# Interface mutations in a minibinder against a DUF7033 domain-containing protein

The target was a DUF7033 domain-containing protein from Thermotogae.

Target sequence: MKNETINIHPLDVKNYIEKHLNNIFEENIKIDVDEKRNTYIINKIKEVEIYDFWNKEDEELLKDFENYSFKGDCIGTIFFFLSGFWEYTHTYLKDNFGRFPAIESFQYKKNVLEEPVADILIDKLSKELNLTYKNFYTRKNVFITHDVDILQGFKGFRFMRSLVGDVLKRKKYL

Starting binder sequence: GREVLRIDRKYIEIIIDEDEDGYRVRIRAKNPKIMLFSFSIELIVRLIFQKYGLPDDEILELIEKRGNYIEFYVRKRRR

Modelled complex:
């Protein structure tokens, strides 16, 4: 039972994921949104149909997530997990100590709790588009120093929540 | 310390050792080309600890993160 409506635009999703991928890969990554076809177009090569997870009911999300993606929309799926969308839209499920219960997590329900779904999708995309990881592939700490989300353990979670919050603020003024 | 949990999955291995002061958590992508950029340490660790019956309200400290590997320590709270 959701207690709020979130209005995420595909442009917000593509802008975030485009920036994220450009931090990861040597190549310049461009994601375009074709509004008429309702697709993301990655590097003018790969086209995926936009899955508007923000418009779906919980049961629909659980049904439509298979084989590490929402109906093949790798861009939307990566954003779904990076943003903490499920946790953000289910804050009423927190226990008496303010903790989100594992059994209520999307990852638990889909048996992917111990799987790095977003990173698996990013790796698959790199193979499909013949992308090269930045130098950290051969250097163990170069890219990590730019990943602010994990430096303090707590910052990563707050960062993802702040991203979703910024999208909601923009909804308020539309 | 002693190994209290080993999670072996298609894409990832997670090993948790317990000592007197806490838990050492080691996370490794099995394919060295899979980089763990998006694996949220705090959220996933707390959910995994809950799933496997480990204390999930403890203090999390990052020790190392490089490419396909993450290591951190979960310090037991003083009582």
């Amino acid at each position: 039972m959701k207690n709020e409506t979130i209005n995420i635009h595909p442009l917000d999703v593509k802008n975030y994921i485009e920036k994220h991928l450009n931090n990861i890969f040597e190549e310049n990554i461009k994601i375009d949104v074709d509004e008429k076809r309702n697709t993301y177009i990655i590097n003018k090569i790969k086209e995926v149909e936009i899955y508007d997870f923000w418009n779906k009911e919980d049961e629909e999300l659980l049904k439509d997530f298979e084989n590490y993606s929402f109906k093949g929309d790798c861009i939307g799926t990566i954003f779904f997990f990076l943003s903490g969308f499920w946790e953000y839209t289910h804050t009423y499920l927190k226990d008496n100590f303010g903790r989100f219960p594992a059994i209520e997590s999307f990852q638990y329900k889909k048996n992917v709790l111990e799987e790095p779904v977003a990173d698996i999708l990013i790796d698959k995309l790199s193979k499909e588009l013949n992308l090269t990881y930045k130098n950290f592939y051969t250097r163990k700490n170069v890219f990590i120093t730019h990943d602010v989300d994990i430096l303090q353990g707590f910052k990563g979670f707050r960062f993802m929540r702040s991203l979703v919050g910024d999208v909601l603020k923009r909804k308020k003024y539309l | 310390g002693r190994e209290v949990l080993r999670i072996d999955r298609k894409y990832i291995e997670i090993i948790i050792d317990e000592d007197e002061d806490g838990y050492r958590v080691r996370i490794r992508a099995k394919n060295p080309k899979i980089m763990l950029f998006s694996f949220s340490i705090e959220l996933i660790v707390r959910l995994i600890f809950q799933k496997y019956g480990l204390p999930d309200d403890e203090i999390l400290e990052l020790i190392e993160k490089r490419g396909n590997y993450i290591e951190f320590y979960v310090r037991k709270r003083r009582r």

All structures and effects on binding were computed rather than measured, and each outcome reflects a model's assessment of the predicted interface.

## The central loop and adjoining helix

The first mutant was Ile7Tyr+Phe37Tyr+Leu62Phe. In the starting binder, the initial baseline, Ile7 touched target Glu114, and Leu62 in the fourth strand had no steady partner. Phe37, in the central loop before the helix, lay among target Ile24, Tyr133, Phe136 and Phe143. Predicted binding was reduced. Tyr7 still met Glu114, but Tyr37 sat against target His20 and Ile24, away from the aromatic residues. Its hydroxyl may have suited that nonpolar cluster poorly.

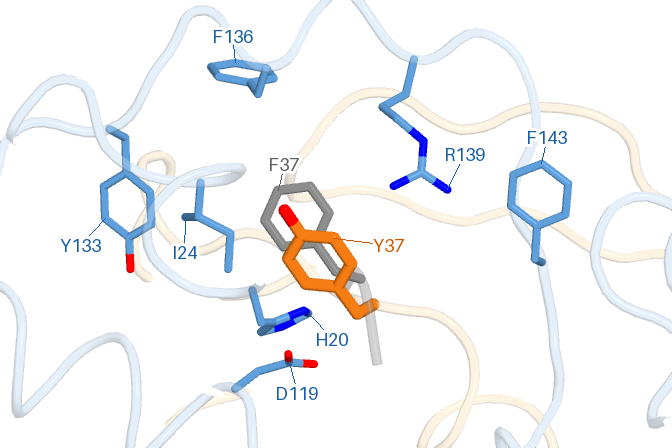
Phe37Tyr, with the old side chain in gray, the new one in orange, and target residues including His20, Ile24, Tyr133 and Phe136 in blue. Throughout, dashed lines are the polar contacts of just the one model drawn; some don't hold up in repeat predictions, and the text doesn't count them.

Met35His+Phe37Gly+Ser38Pro replaced the same ring along with Met35, which touched target Tyr133, and Ser38, which hydrogen-bonded to target His20 and Asp119 from the start of the helix. Predicted affinity decreased. His35 reached target Tyr133 and Phe136, but Gly37 kept only a backbone bond to Asp119, and Pro38 made no steady contact. Removal of the ring and proline's inability to donate a hydrogen bond were both plausible causes.

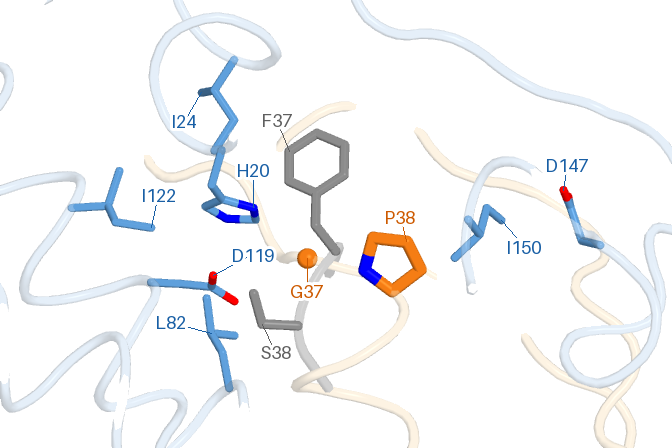
Phe37Gly and Ser38Pro with target His20, Ile24, Leu82 and Asp119.

Arg9Trp+Gln50Met+Leu62Ile altered Leu62 and two polar residues. Arg9 had formed a salt bridge with target Glu114, while Gln50 in the helix had hydrogen-bonded to the backbone of target Phe100 and Ala102. The combination was predicted to impair binding. In a shifted pose, Trp9 rested against Glu114 and Met50 against target Ile103. These contacts probably did not compensate for the lost charge pairing and hydrogen bonds.

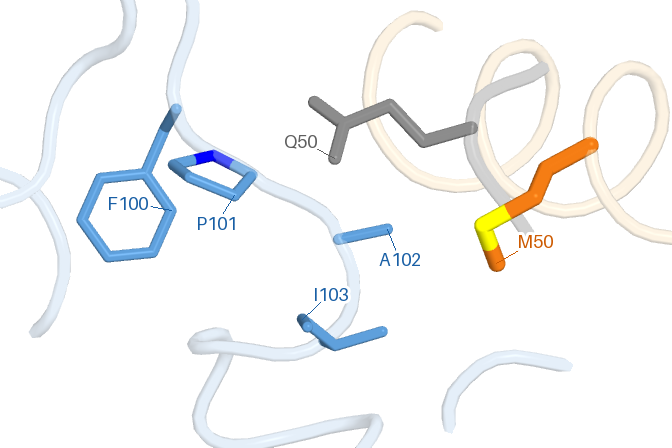
Gln50Met beside target Phe100, Pro101, Ala102 and Ile103.

Ser38Arg+Leu62Tyr enlarged both the serine bonded to target His20 and Asp119 and the unengaged strand leucine. By the model, this mutant was less likely to bind. Arg38 lay against target Phe143, Tyr62 found no partner, and binder Phe39 lost its backbone bond to Asp119. Arginine may have been too long for the space at the start of the helix.

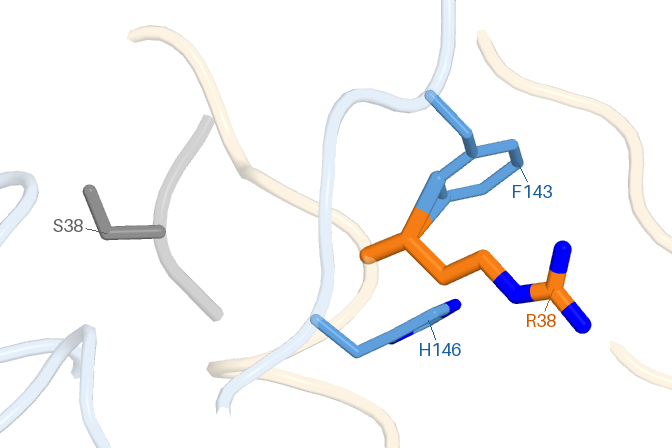
Ser38Arg with target Phe143 and His146, the old binder superposed on the new pose.

## The helix face and flanking loops

Arg9Ile+Leu47Phe+Ile48Leu changed the arginine paired with target Glu114 and two helix residues. Leu47 had touched target Ala102 and Leu113, and Ile48 had touched target Leu113 and Glu114. Predicted binding was greatly reduced. The model could not place the binder reliably, so contacts offered no explanation, although a lost salt bridge and a crowded helix face were possibilities.

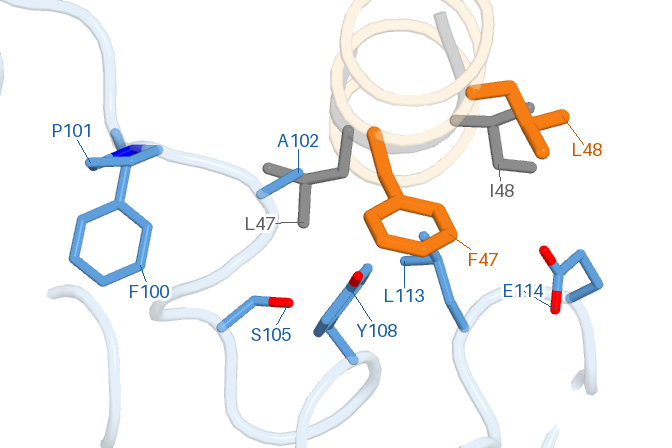
Leu47Phe and Ile48Leu superposed on the baseline pose, near target Ala102, Leu113 and Glu114.

In Leu36Val+Ile41Leu+Leu47Ile, every replacement was aliphatic. Leu36 had contacted target Pro116, Ile41 had no steady partner, and Leu47 had faced target Ala102 and Leu113. Predicted affinity decreased sharply, and no dependable pose emerged. Valine and isoleucine branch closer to the backbone than leucine, so shape may have mattered even with hydrophobicity preserved.

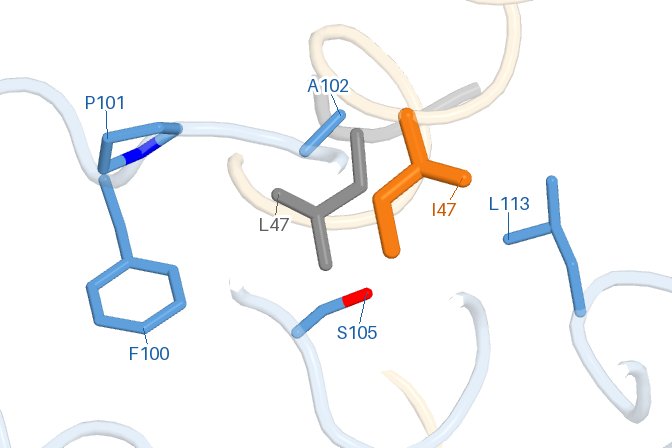
Leu47Ile with target Ala102, Ser105 and Leu113.

Arg9Tyr+Ser38Asn exchanged the salt-bridge partner of target Glu114 and the serine bonded to target His20 and Asp119. The pair was predicted to be harmful. Asn38 preserved the hydrogen bonds and also touched target Leu82, whereas Tyr9 met Glu114 without a complementary charge. The missing salt bridge was a likely contributor, though the binder also shifted and lost contacts elsewhere.

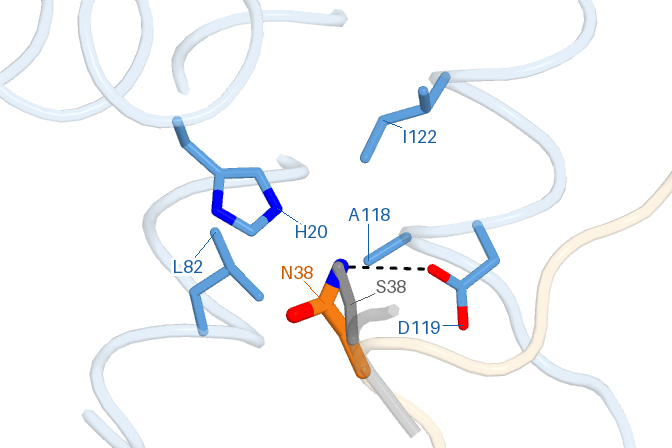
Ser38Asn among target His20, Leu82 and Asp119.

Met35Ala+Gln50Val shortened the loop residue lying against target Tyr133 and the glutamine bonded to the backbone of target Phe100 and Ala102. Predicted binding was reduced. Ala35 touched target Phe136, Val50 made only a nonpolar contact with Ala102, and binder Phe37 parted from Tyr133. Like methionine, valine has no side-chain amide to bond with the target backbone, which may have contributed.

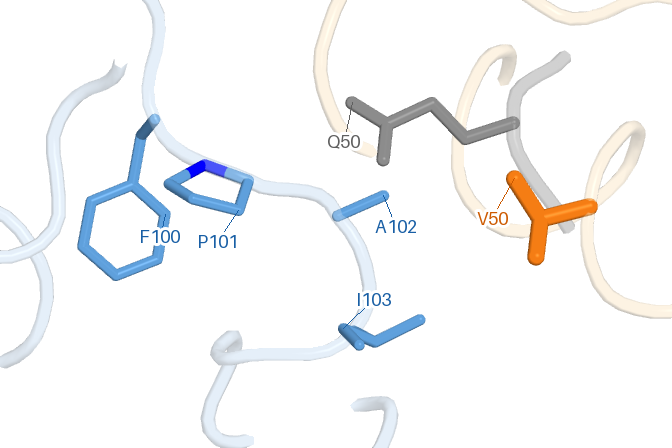
Gln50Val beside target Phe100, Pro101 and Ala102.

Leu36Tyr+Phe37Leu+Leu60Tyr changed the leucine on target Pro116, the ring in the target's aromatic cluster, and a fourth-strand residue without steady contacts. The model judged binding less likely. It left the binder's placement uncertain, so a poorer fit of the reshaped loop was only a conjecture.

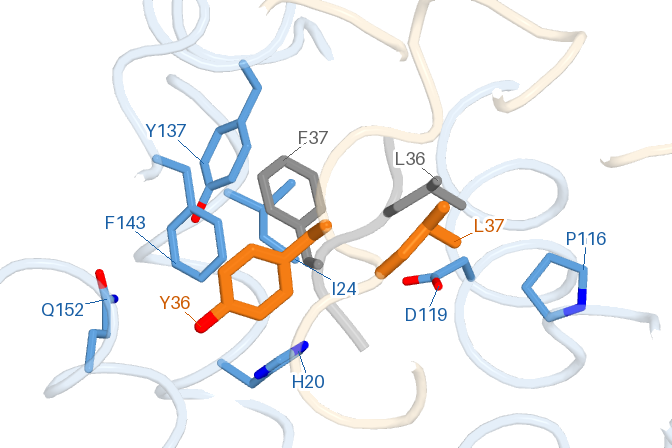
Leu36Tyr and Phe37Leu with target Ile24, Pro116, Asp119 and Phe143.

Ile7Ala+Lys10Ile+Asp56Lys involved Ile7, which touched target Glu114, Lys10, which grazed target Glu115, and Asp56, which formed a salt bridge with target Arg99 from the loop after the helix. These mutations were predicted to impair binding severely. No reliable pose was available to explain why. Both charge changes looked unfavorable, however, as one removed a lysine near target glutamates and the other put a lysine near Arg99.

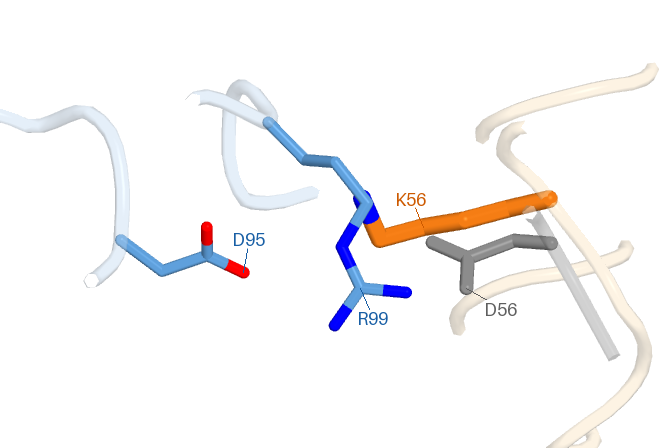
Asp56Lys superposed on the baseline pose, with target Asp95 and Arg99.

Ile12Arg+Ile44Ala+Leu47Gln replaced three hydrophobic side chains. Ile12 in the second strand had rested on target Pro116. In the helix, Ile44 had brushed target Gln107 and Leu113, and Leu47 had met target Ala102 and Leu113. Predicted affinity decreased. Arg12 bonded to the backbone of target Glu114 and Gln47 to target Glu87, but Ala44 made no steady contact and the central loop lost interactions. The new polar bonds apparently did not make up for the lost nonpolar surface.

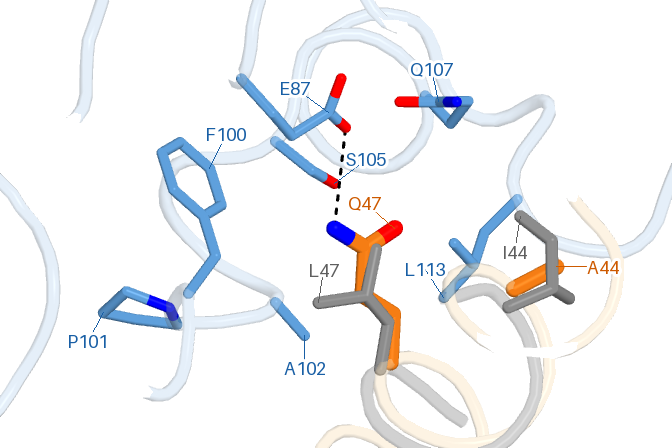
Leu47Gln and Ile44Ala with target Glu87, Ala102, Gln107 and Leu113.

## The central loop, helix and fourth strand

Lys33Ser+Met35Gln+Lys65Ser changed the methionine on target Tyr133 and two lysines with marginal contacts. Lys33 in the loop had grazed target Asp123 and Tyr133, and Lys65 in the fourth strand had grazed target Lys140. Predicted binding was improved, and this mutant became the baseline.

Ser33 hydrogen-bonded to target Asp123 and Lys127, Gln35 lay against target Tyr133 and Phe136, and the Ser65 backbone paired with that of target Thr138. As the pose shifted, binder Ser38 lost its hydrogen bonds and Ser40 took over at target Asp119. The short serines may have let the loop and strand approach more closely, but no mutation was tested separately.

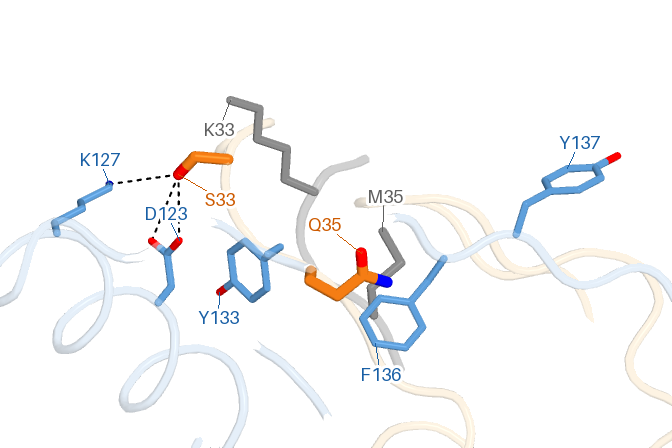
Met35Gln and Lys33Ser with target Asp123, Lys127, Tyr133 and Phe136.

Leu36His+Leu47Ser put polar residues in place of the loop leucine on target Pro116 and the helix leucine on target Ala102 and Leu113. The mutant was much less likely to bind, by the model. His36 moved to target Ile24, while binder Phe37 lost both Ile24 and its backbone bond to target Asp119. Ser47 kept the leucine's neighbors with a much smaller side chain. A displaced loop and thinner helix packing could each have contributed.

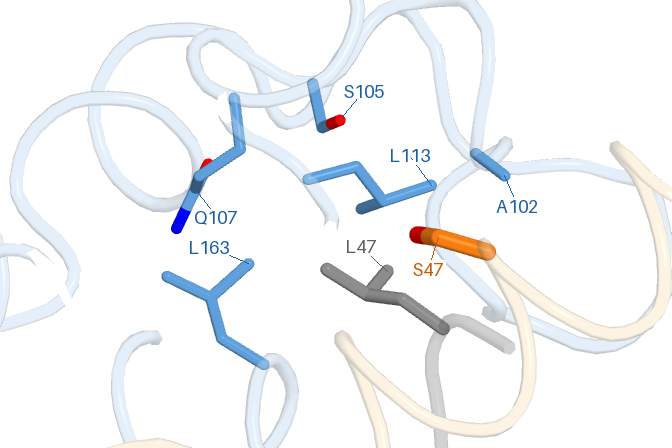
Leu47Ser facing target Ala102, Ser105, Gln107 and Leu113.

Ile34Leu+Phe39Gln changed a loop residue touching target Asp123 and a helix residue touching target Leu82. Predicted affinity increased greatly, and both mutations were carried into the baseline. Leu34 extended across target Asp119, Ile120 and Asp123, and binder Phe37 gained packing against Asp119. Gln39 only skimmed target His20 and Leu82. Leucine's shape probably fitted this target helix better, although removing the bulky Phe39 may also have helped.

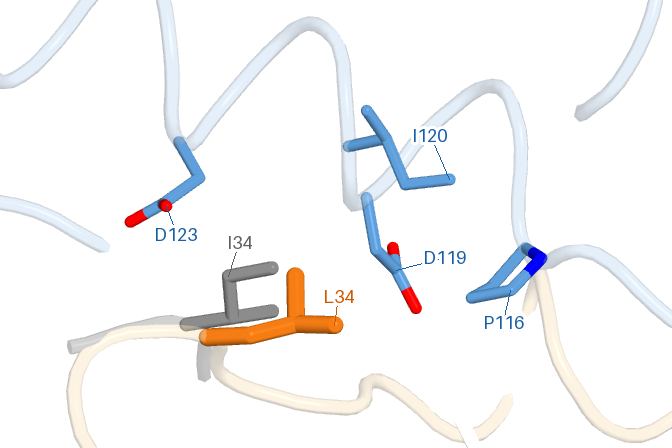
Ile34Leu with target Pro116, Asp119, Ile120 and Asp123.

Phe37Leu+Leu62Pro altered the loop and strand together. Phe37 had contacted target Ile24, Asp119, Tyr133 and Phe136. In this baseline, Leu62 shared a backbone hydrogen bond with target Val142 and touched target Ile144. The pair was predicted to be very harmful. Leu37 no longer reached the aromatic residues, and Pro62 lost both strand partners. Proline lacks a backbone NH and fits strands poorly, so disrupted pairing probably compounded the loss of the ring.

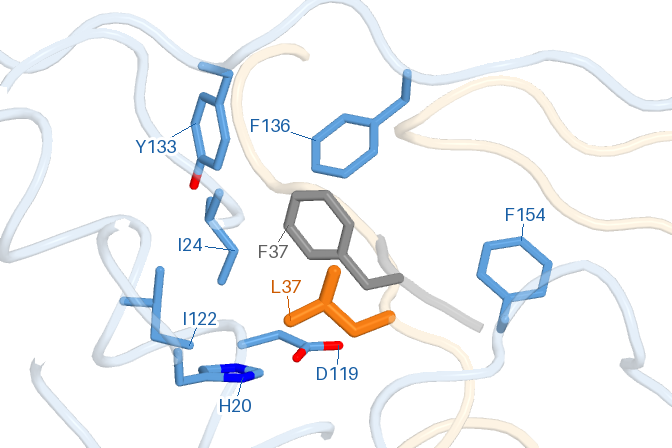
Phe37Leu among target Ile24, Asp119, Tyr133 and Phe136.

## The helix and its surroundings

Lys51Tyr+Asp56Phe substituted aromatic residues for charged ones. Lys51 in the helix had touched target Ala102 and Leu113 and formed a salt bridge with target Glu114, while Asp56 had paired with target Arg99. Predicted binding was essentially unchanged, and the baseline was kept. Tyr51 added contacts with target Ile103 and Tyr108, binder Tyr52 bonded to Glu114, and Phe56 had no steady partner. These gains may have offset the loss of the salt bridges and of hydrogen bonds from binder Gln50 and Leu60.

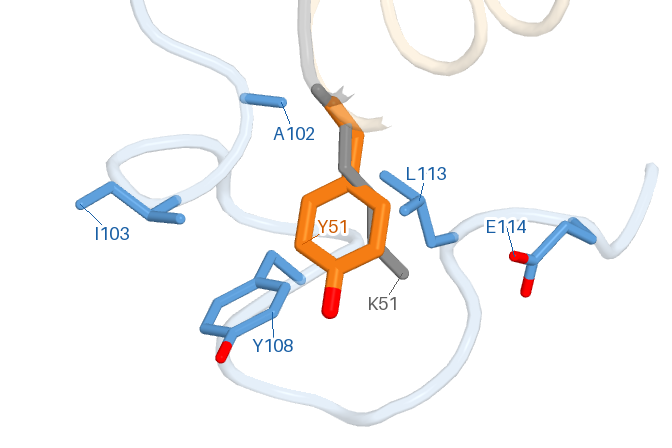
Lys51Tyr with target Ala102, Ile103, Tyr108, Leu113 and Glu114.

In Ile12Asn+Glu42Asp+Leu43Met, the old isoleucine had rested on target Glu114 and Pro116. The helix residues had made only glancing contacts, Glu42 with target Ile144 to His146 and Leu43 with target Phe81 and Leu82. Predicted affinity decreased. Asn12 kept Pro116 and bonded to the Glu114 backbone, but the pose shifted and binder Ile44, Arg46 and Leu47 lost contacts. As with arginine, a polar residue at position 12 may have been a poor trade, though neither was tested alone.

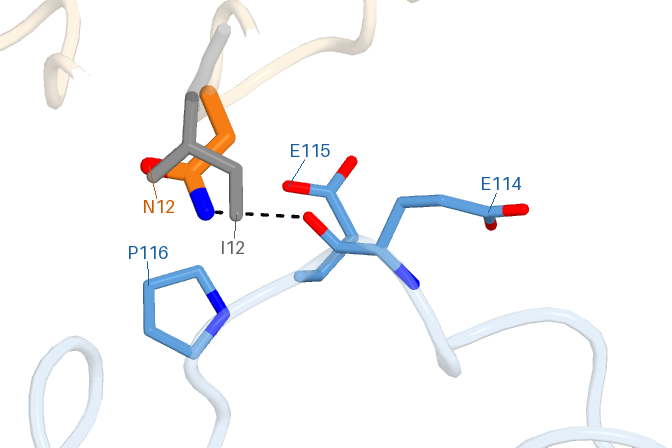
Ile12Asn beside target Glu114, Glu115 and Pro116.

Leu34Ile+Lys51Tyr+Asp56Phe again replaced the partners of target Glu114 and Arg99, and also reverted the leucine lying across target Asp119, Ile120 and Asp123. Predicted binding was reduced. Tyr51 made the same contacts as before, but Ile34 did not reach Ile120. Because the other two mutations together had been predicted to be harmless, the comparison implicated Leu34Ile, probably through that lost hydrophobic contact.

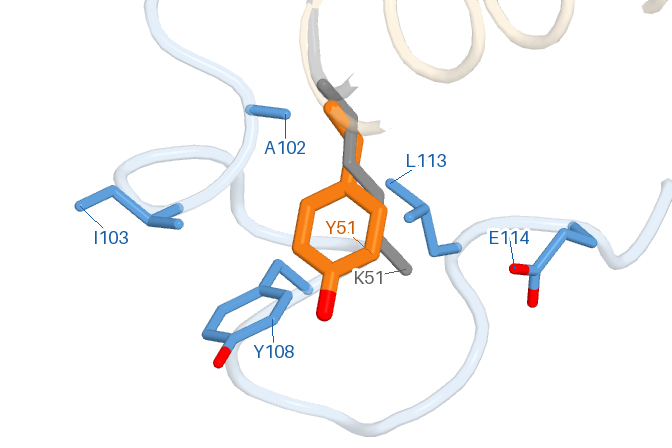
Lys51Tyr near target Ile103, Tyr108, Leu113 and Glu114.

## The whole interface

The best design carried Lys33Ser+Ile34Leu+Met35Gln+Phe39Gln+Lys65Ser, and its predicted binding was greatly improved over the start, with a confidently modelled interface.

Final binder sequence: GREVLRIDRKYIEIIIDEDEDGYRVRIRAKNPSLQLFSQSIELIVRLIFQKYGLPDDEILELIESRGNYIEFYVRKRRR

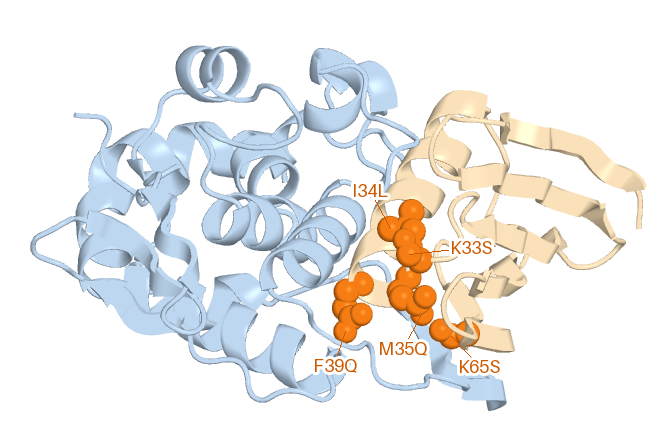
The whole final complex, with the target in pale blue, the binder in pale orange, and side chains that differ from the start as orange spheres.

In the binder's central loop, the predictions favored leucine at position 34, reaching target Ile120, and phenylalanine at 37, set among target Ile24, Tyr133 and Phe136. Serines at 33 and 40 supplied hydrogen bonds to target Asp123 and Asp119. Along the helix, they favored leucine at 47 against target Leu113 and glutamine at 50 beside the backbone of target Ala102. Binder Arg9 and Ile12 complemented target Glu114 and Pro116, and binder residues 60 to 65 paired as a strand with target residues 138 to 144. The salt bridges from binder positions 51 and 56 appeared dispensable when tyrosine at 51 supplied other contacts.

The predictions argued against isoleucine at 34, replacing Leu36, Phe37 or Leu47 even with similar residues, and proline or larger side chains at 38. They also disfavored losing the charge at 9, polar residues at 12, nonpolar residues at 50, lysine at 56 and proline in the pairing strand. Only the preference at position 34 rested on a matched comparison, and the others were inferred from mutations made in combination.